Biochemist: The target is a DUF1643 domain-containing protein, with this sequence: MSNYLANRLRAEGVLMHKTATLSDCGTYRYRLGREWGSGIGTTYGFIGVNPSTADADEEDATTRKWRGFVERWDGDGYEVVNLFAYRATDVKQLKAADDPFGPENGIHMRRFLEEVDVIVPCWGSLAKVPKEHHEYVRYTLAWLRAGRAGKPLKHLGLTKGGDPKHPLMLPYSTKLEDFT

The binder is a 71-residue minibinder that starts as: MSEEEYKAILEAVLKERGYSEEDVDDLLEVVKKHPQYRFLLDLISGDFGPYSEEDVKILEAILEEYRRKRR

Predicted starting complex, target first:
């Protein structure tokens, strides 16, 4: 199969392997996966703020952007986990959840870090996250920066507050940079 | 994860650091009552080591914050 035809079929979802890991009740989405390569290349791992209500088979504006970046980096696919596994269309809705993390989010985050090749935090400004969770987001970034996963840790730019930028509004020309 | 498993992880991380049973028990109470701290401990946890200095610093910061709020 020619590279052009394979890439086109992959972009149309024919050759893309799509996965999602949800809690039994559907309240939490712990992990989302999109793979279209041979398995020899690079799998990128993104860490967002929280999942939307979209399921495993649907693409939204953010997942489209992640696919676009990874394709330009010649990656084989991406995996996504979130700081909070509670499914909501707006991060402000996290206040309504008794447990916005989800009982299994830490374990799924750990497995993700072991399995992906490059880790890309991209959860955006903490200003949108409820204040009671700000310290834990900072602790999570500090833990990642300590290098425990043994993987490259990169970002698509930092906000003034030092938070890794969300990709939605970024041009595809944005450079993937190491944390310093 | 069971309470016994959380305790084993906390003891392993804090081993050789001079922490008391009371310190471990306080962190267990934090983990049981607060999902955000459960998340962090699950993130730190693994095949029981090796644990880094940063893992210890995170637990120390959590313990200090817990005790400060109880004063």
């Amino acid at each position: 199969m020619s590279n052009y035809l394979a890439n086109r079929l992959r972009a149309e979802g024919v050759l893309m392997h799509k996965t999602a890991t949800l809690s039994d009740c559907g309240t939490y989405r712990y992990r989302l996966g999109r793979e279209w390569g041979s398995g020899i290349g690079t799998t990128y791992g993104f860490i967002g703020v929280n999942p939307s209500t979209a399921d495993a088979d649907e693409e939204d504006a953010t997942t489209r952007k992640w696919r676009g970046f990874v394709e330009r980096w010649d990656g084989d696919g991406y995996e996504v986990v979130n700081l909070f596994a509670y499914r909501a269309t707006d991060v402000k809705q996290l206040k309504a959840a008794d447990d916005p993390f989800g009982p299994e989010n830490g374990i799924h985050m750990r497995r993700f870090l072991e399995e992906v090749d490059v880790i890309v935090p991209c959860w955006g400004s903490l200003a949108k996250v409820p204040k009671e969770h700000h310290e834990y987001v900072r602790y999570t970034l500090a833990w990642l920066r300590a290098g425990r996963a043994g993987k490259p840790l990169k970002h698509l730019g930092l906000t003034k507050g030092g938070d890794p930028k969300h990709p939605l509004m970024l041009p595809y020309s944005t450079k993937l940079e190491d944390f310093t | 994860m069971s309470e016994e498993e959380y305790k084993a992880i906390l003891e392993a991380v804090l081993k050789e650091r001079g922490y008391s049973e009371e310190d471990v028990d306080d962190l267990l109470e934090v983990v049981k009552k607060h999902p955000q701290y459960r998340f962090l401990l699950d993130l730190i946890s693994g095949d029981f080591g090796p644990y880094s200095e940063e893992d210890v610093k995170i637990l120390e910061a959590i313990l200090e914050e817990y005790r400060r709020k109880r004063r």

What is the site like?

Structural biologist: It is formed by helices and neighboring loops. The target offers aromatic side chains at F101, Y136, Y139 and W143, other nonpolar ones at I107, M109 and L113, and charges including R110, E114, E135 and R148. All the structures and binding effects here are computed, with nothing measured at the bench. Each variant is compared with the parent sequence, meaning the best design so far.

Biochemist: What does L43I do, in the binder's third helix?

Structural biologist: It is predicted to destabilize the complex. Isoleucine branches next to the backbone and generally suits a helix less well than leucine, which may contribute. Neither binder can be placed reliably on the target, so contacts offer no explanation.

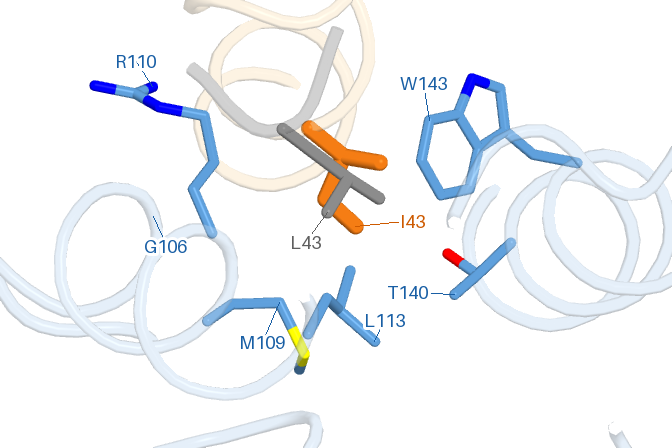
L43I is shown with the old side chain in gray, the new one in orange, and target residues including M109, R110 and W143 in blue. Throughout, dashed lines are the polar contacts of just the one model drawn; the text goes by what most predictions agree on, which may be fewer bonds.

Biochemist: And D47P, in the loop after that helix?

Structural biologist: It is predicted to be harmless, but brings no gain and is not kept. Proline removes a negative charge and restricts the backbone, yet the binder's placement stays uncertain.

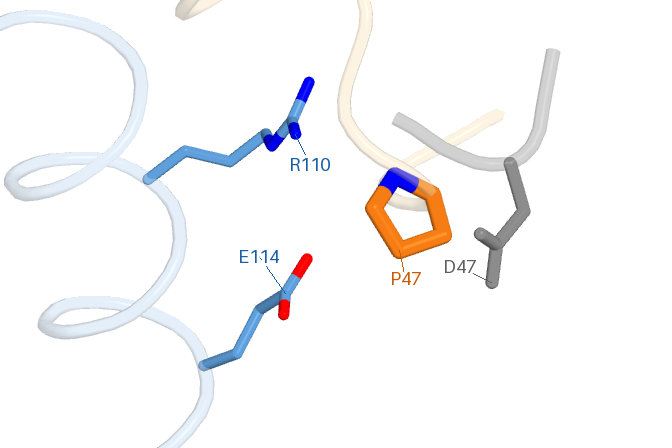
D47P appears beside target R110 and E114, with the old binder laid onto the new pose.

Biochemist: How about Y37I+R38N+I44F, all in the third helix?

Structural biologist: That variant underperforms in silico. It removes an aromatic ring and a positive charge while adding a ring farther along. With no dependable binding geometry, I cannot single out a swap.

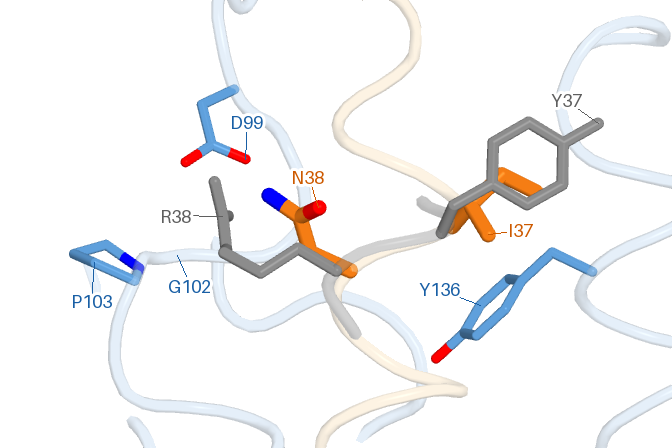
R38N and Y37I are shown with target D99, G102, P103 and Y136.

Biochemist: What happens with L43R+D55L+E65K?

Structural biologist: It is expected to reduce affinity. Each swap shifts the binder's charge in the positive direction, one in the third helix and two in the fourth. Whether charge or the missing leucine matters is unresolved.

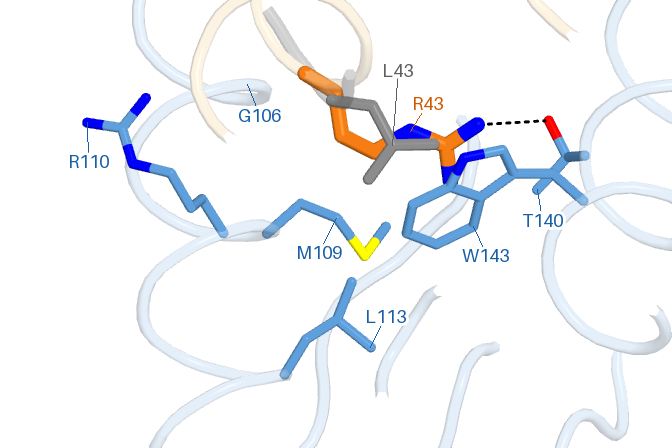
L43R is drawn with target residues including M109, R110, L113 and W143.

Biochemist: And E5L+F39S+L41Q?

Structural biologist: The combination is predicted to be harmful. The first helix loses a charge, and two hydrophobic side chains in the third become polar. Losing nonpolar surface could matter, though there are no trustworthy contacts to confirm it.

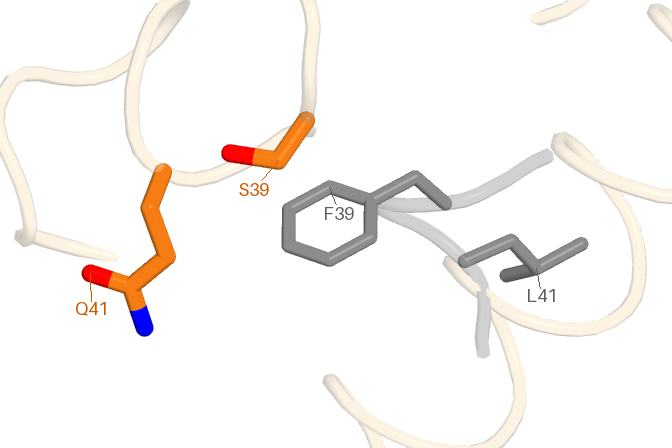
F39S and L41Q are shown with the old binder laid onto the new pose and no target residue near enough to draw.

Biochemist: What about G46Q, in the loop?

Structural biologist: It underperforms the parent sequence in silico. Glycine allows backbone angles that glutamine adopts less easily, so the turn out of the third helix may suffer. That is an inference from general chemistry alone.

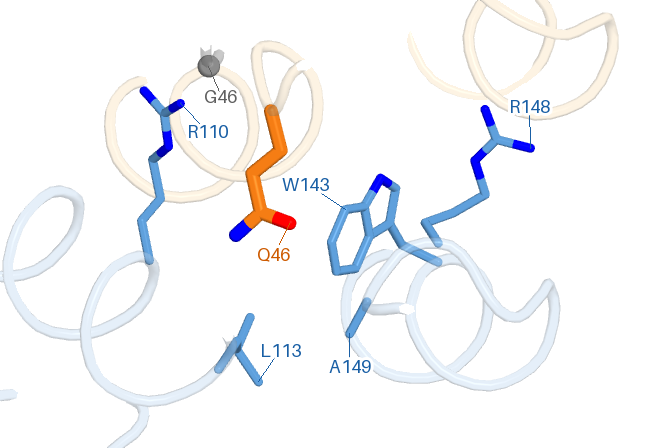
G46Q is shown with target R110, L113, W143, R148 and A149.

Biochemist: What does L43W do?

Structural biologist: Tryptophan there is predicted to destabilize the complex. It is largely hydrophobic, but its broad, rigid rings may fit poorly in place of leucine. The docking remains too uncertain to identify a clash.

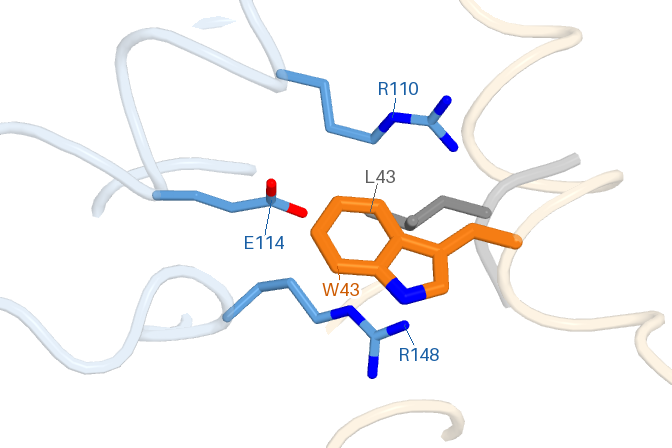
L43W appears with target R110, E114 and R148, the old binder overlaid on the new pose.

Biochemist: And L43E?

Structural biologist: This swap is expected to reduce affinity. It puts a carboxylate where there was hydrocarbon, which would be costly if the position needs to be buried. Again, no clear binding mode emerges.

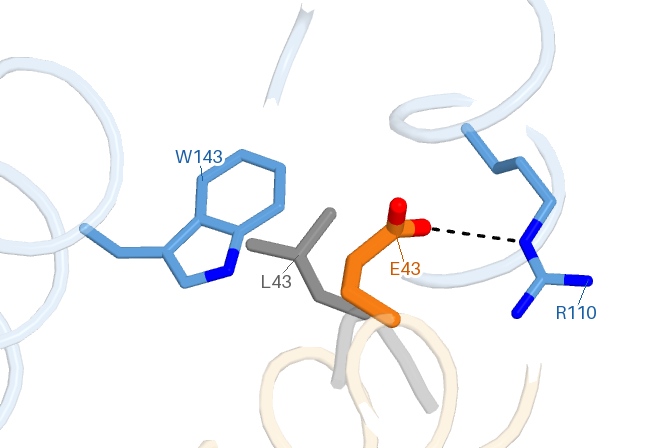
L43E appears with target R110 and W143, the old binder overlaid on the new pose.

Biochemist: How does Y37L+F39S+L43R fare?

Structural biologist: It underperforms in silico. The third helix gives up two aromatic rings and trades a leucine for a charge. F39S and L43R each appear in earlier unfavorable combinations, but their individual effects remain unknown.

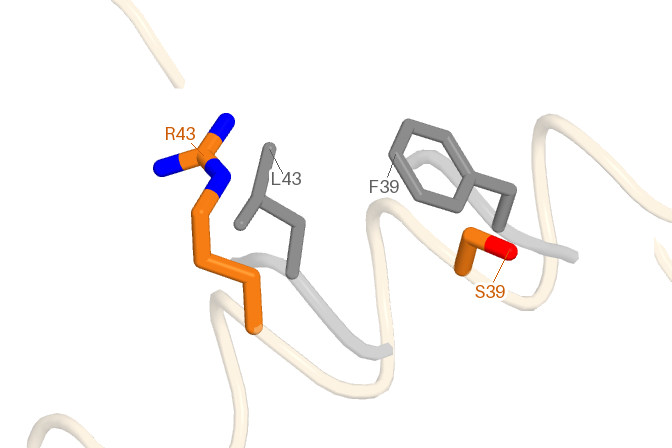
L43R and F39S are shown with the old binder laid onto the new pose and no target residue within drawing range.

Biochemist: What about L43Y?

Structural biologist: Tyrosine is predicted to be harmful. Like tryptophan, it replaces a compact aliphatic group with a flat aromatic one. Shape may be the issue, although the modelled complex is too doubtful to say.

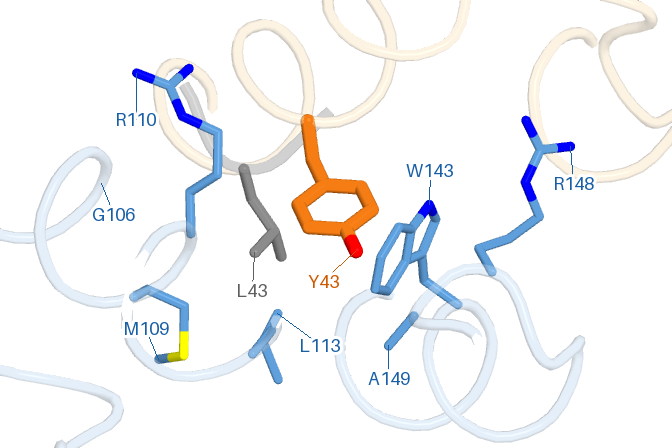
L43Y is drawn with target residues including M109, R110, W143 and R148.

Biochemist: And L43M?

Structural biologist: It too is expected to reduce affinity. Methionine is nonpolar, comfortable in helices and close to leucine in size. Together with the isoleucine result, this suggests that leucine's particular shape matters beyond its hydrophobicity.

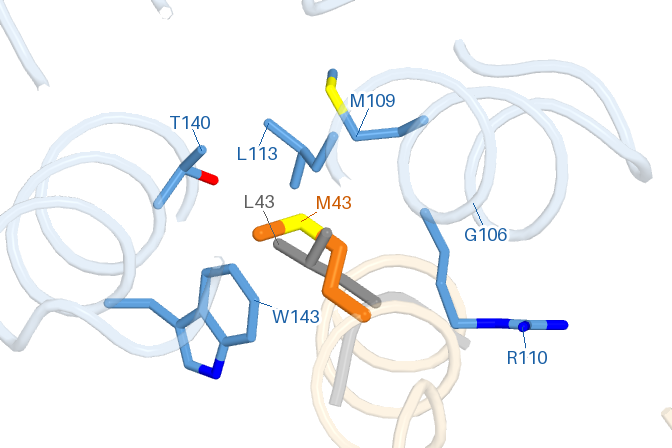
L43M is shown with target residues including M109, L113, T140 and W143.

Biochemist: What comes of P35L+L40M+L43P?

Structural biologist: That variant is predicted to destabilize the complex. It removes a proline from the start of the third helix, where proline is usually tolerated, and places one farther in, where it can disrupt backbone hydrogen bonding. That is a plausible cause, but it is not isolated.

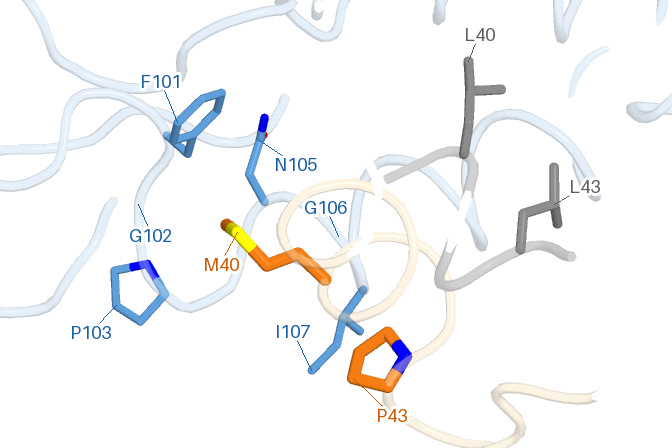
L40M and L43P appear with target residues including F101, N105 and I107, the old binder laid onto the new pose.

Biochemist: And F39D+L43A+E54R?

Structural biologist: It is predicted to be harmful. The third helix loses two large hydrophobic groups, while a charge reverses in the fourth. The binder has no settled position from which to tell these effects apart.

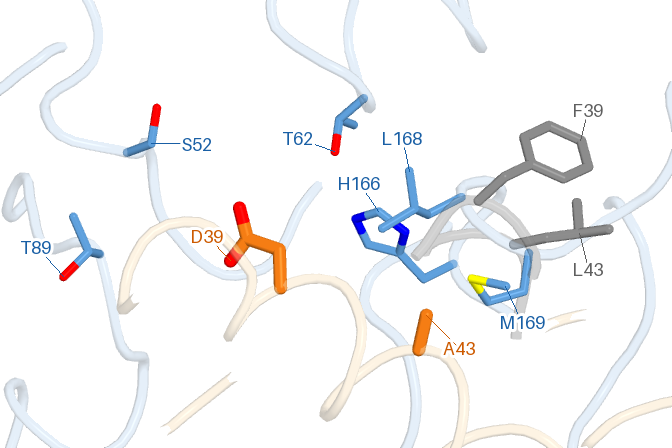
F39D and L43A appear with target residues including H166, L168 and M169, the old binder laid onto the new pose.

Biochemist: How about D42L+S52W+I62F?

Structural biologist: This set underperforms in silico. It adds nonpolar bulk to the third helix, the loop and the fourth helix, but the extra greasy surface yields no well-defined interface.

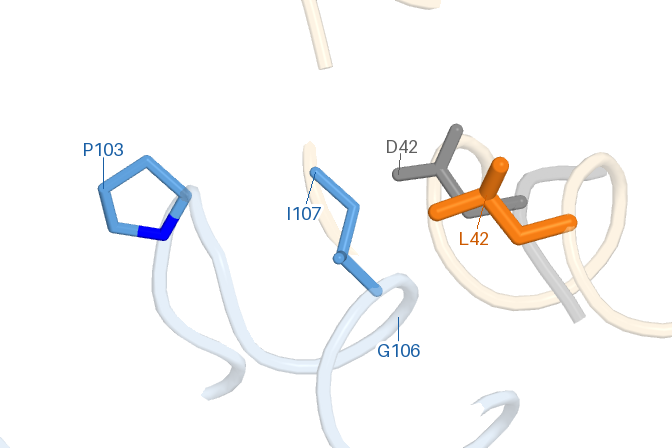
D42L is shown with target P103, G106 and I107.

Biochemist: What does D42I do by itself?

Structural biologist: It is expected to reduce affinity, so the starting design remains the parent sequence. Both variants that make this position hydrophobic lose ground, hinting that aspartate's polarity or small size is useful, though contacts cannot establish that here.

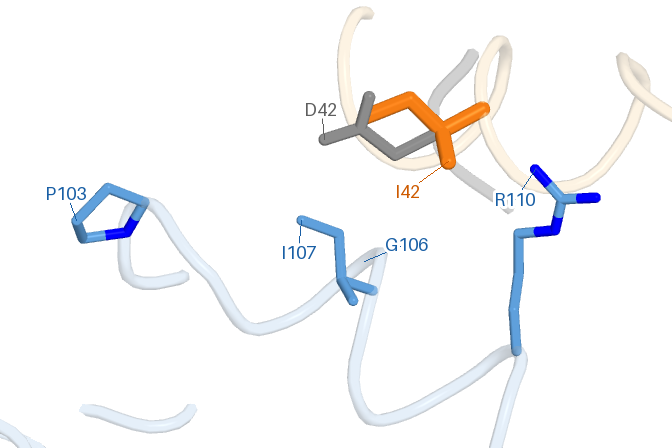
D42I is shown with target P103, G106, I107 and R110.

Biochemist: And S45A+D47P+E54I?

Structural biologist: It is predicted to stabilize the complex greatly, and becomes the parent sequence. The previously unplaced binder now has a defined position. In its fourth helix, I54 nestles against target A142, W143, A146 and R148. In its loop, P47 rests against target E114, while A45 in its third helix only grazes target R110.

Isoleucine plausibly suits that patch of alanines and tryptophan better than a charged glutamate does. Proline may steady the loop and avoids placing an acid beside target E114. Still, D47P alone makes little difference, so the gain seems to need at least one of the other swaps, and none can take sole credit.

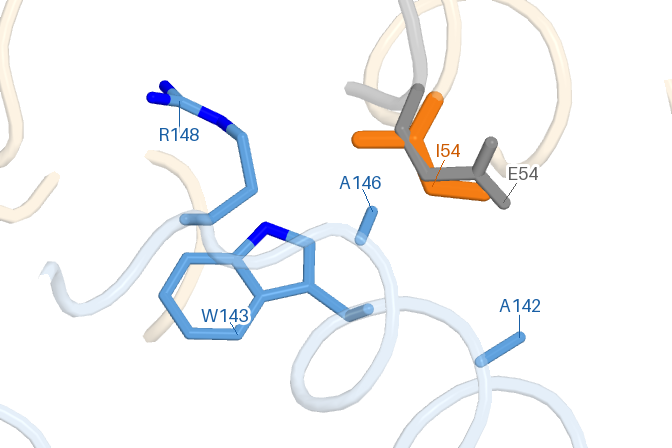
E54I is shown with target A142, W143, A146 and R148.

Biochemist: What does Y37M do on that background?

Structural biologist: It is expected to enhance affinity by a large margin, and is carried forward. The old tyrosine, in the binder's third helix, lies against target Y139, whereas methionine meets target Y136. Contacts also appear farther along the helix: binder D42 with target I107, binder L43 with target R110, and binder I44 with target W143.

My inference is that a slimmer, flexible side chain fits beside the target's tyrosines and lets the whole helix settle closer. The earlier isoleucine and leucine at this position come with other swaps and a different parent sequence, so they are not a fair comparison.

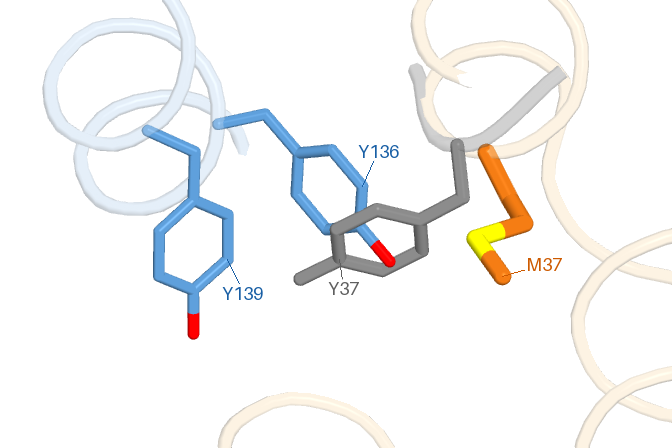
Y37M is shown with target Y136 and Y139.

Biochemist: And D55E, in the fourth helix?

Structural biologist: It is predicted to be harmless, with no real advantage, so D55 stays. Either acid forms a hydrogen bond to target W143 and a salt bridge with target R148. The longer glutamate also leans against both residues, but binder I58 loses its contact with target W143. The gain and loss may cancel.

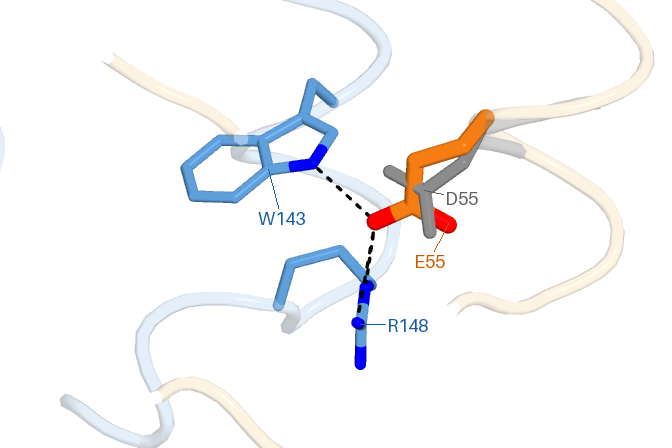
D55E is shown with target W143 and R148.

Biochemist: Which design is best overall?

Structural biologist: The one carrying Y37M+S45A+D47P+E54I. It far outperforms the start in silico, and its interface is predicted with confidence. Its sequence is: MSEEEYKAILEAVLKERGYSEEDVDDLLEVVKKHPQMRFLLDLIAGPFGPYSEIDVKILEAILEEYRRKRR

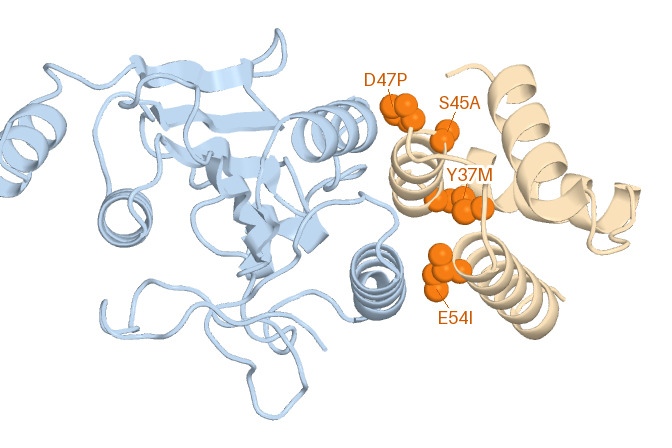
The whole final complex is shown with the target in pale blue, the binder in pale orange, and the side chains changed by Y37M+S45A+D47P+E54I as orange spheres.

Biochemist: So what does this target want from a binder?

Structural biologist: The predictions favor a mostly nonpolar face built from two helices and their connecting loop. In the binder's third helix, aromatic F39 covers target F101, N105, G106 and M109. Flexible M37 meets target Y136, aliphatic L40 meets target Y136 and Y139, and L43 lies against target M109, R110 and W143.

Target W143 is the hub, also gathering binder I44, F48, I54 and I58, so these positions appear to call for substantial hydrophobic side chains. Binder F48 additionally reaches target L113 and its neighbors, while binder I58, A61 and I62 cover target Y139.

Polar interactions complete the face. An acid at binder position 55, either aspartate or glutamate, engages target W143 and R148. Hydrogen bonds involving backbone link binder F48 and P50 to target R148, and binder D42 to target R110. Binder E65 sits near target E135, a possible repulsion whose cost no variant isolates.

The predictions favor keeping M37 along with A45, P47 and I54 as a group. They disfavor replacing binder L43, even conservatively, as well as D42I, G46Q and combinations that make F39 polar. Those cautions come from a starting design with uncertain placement, so their structural explanations remain tentative.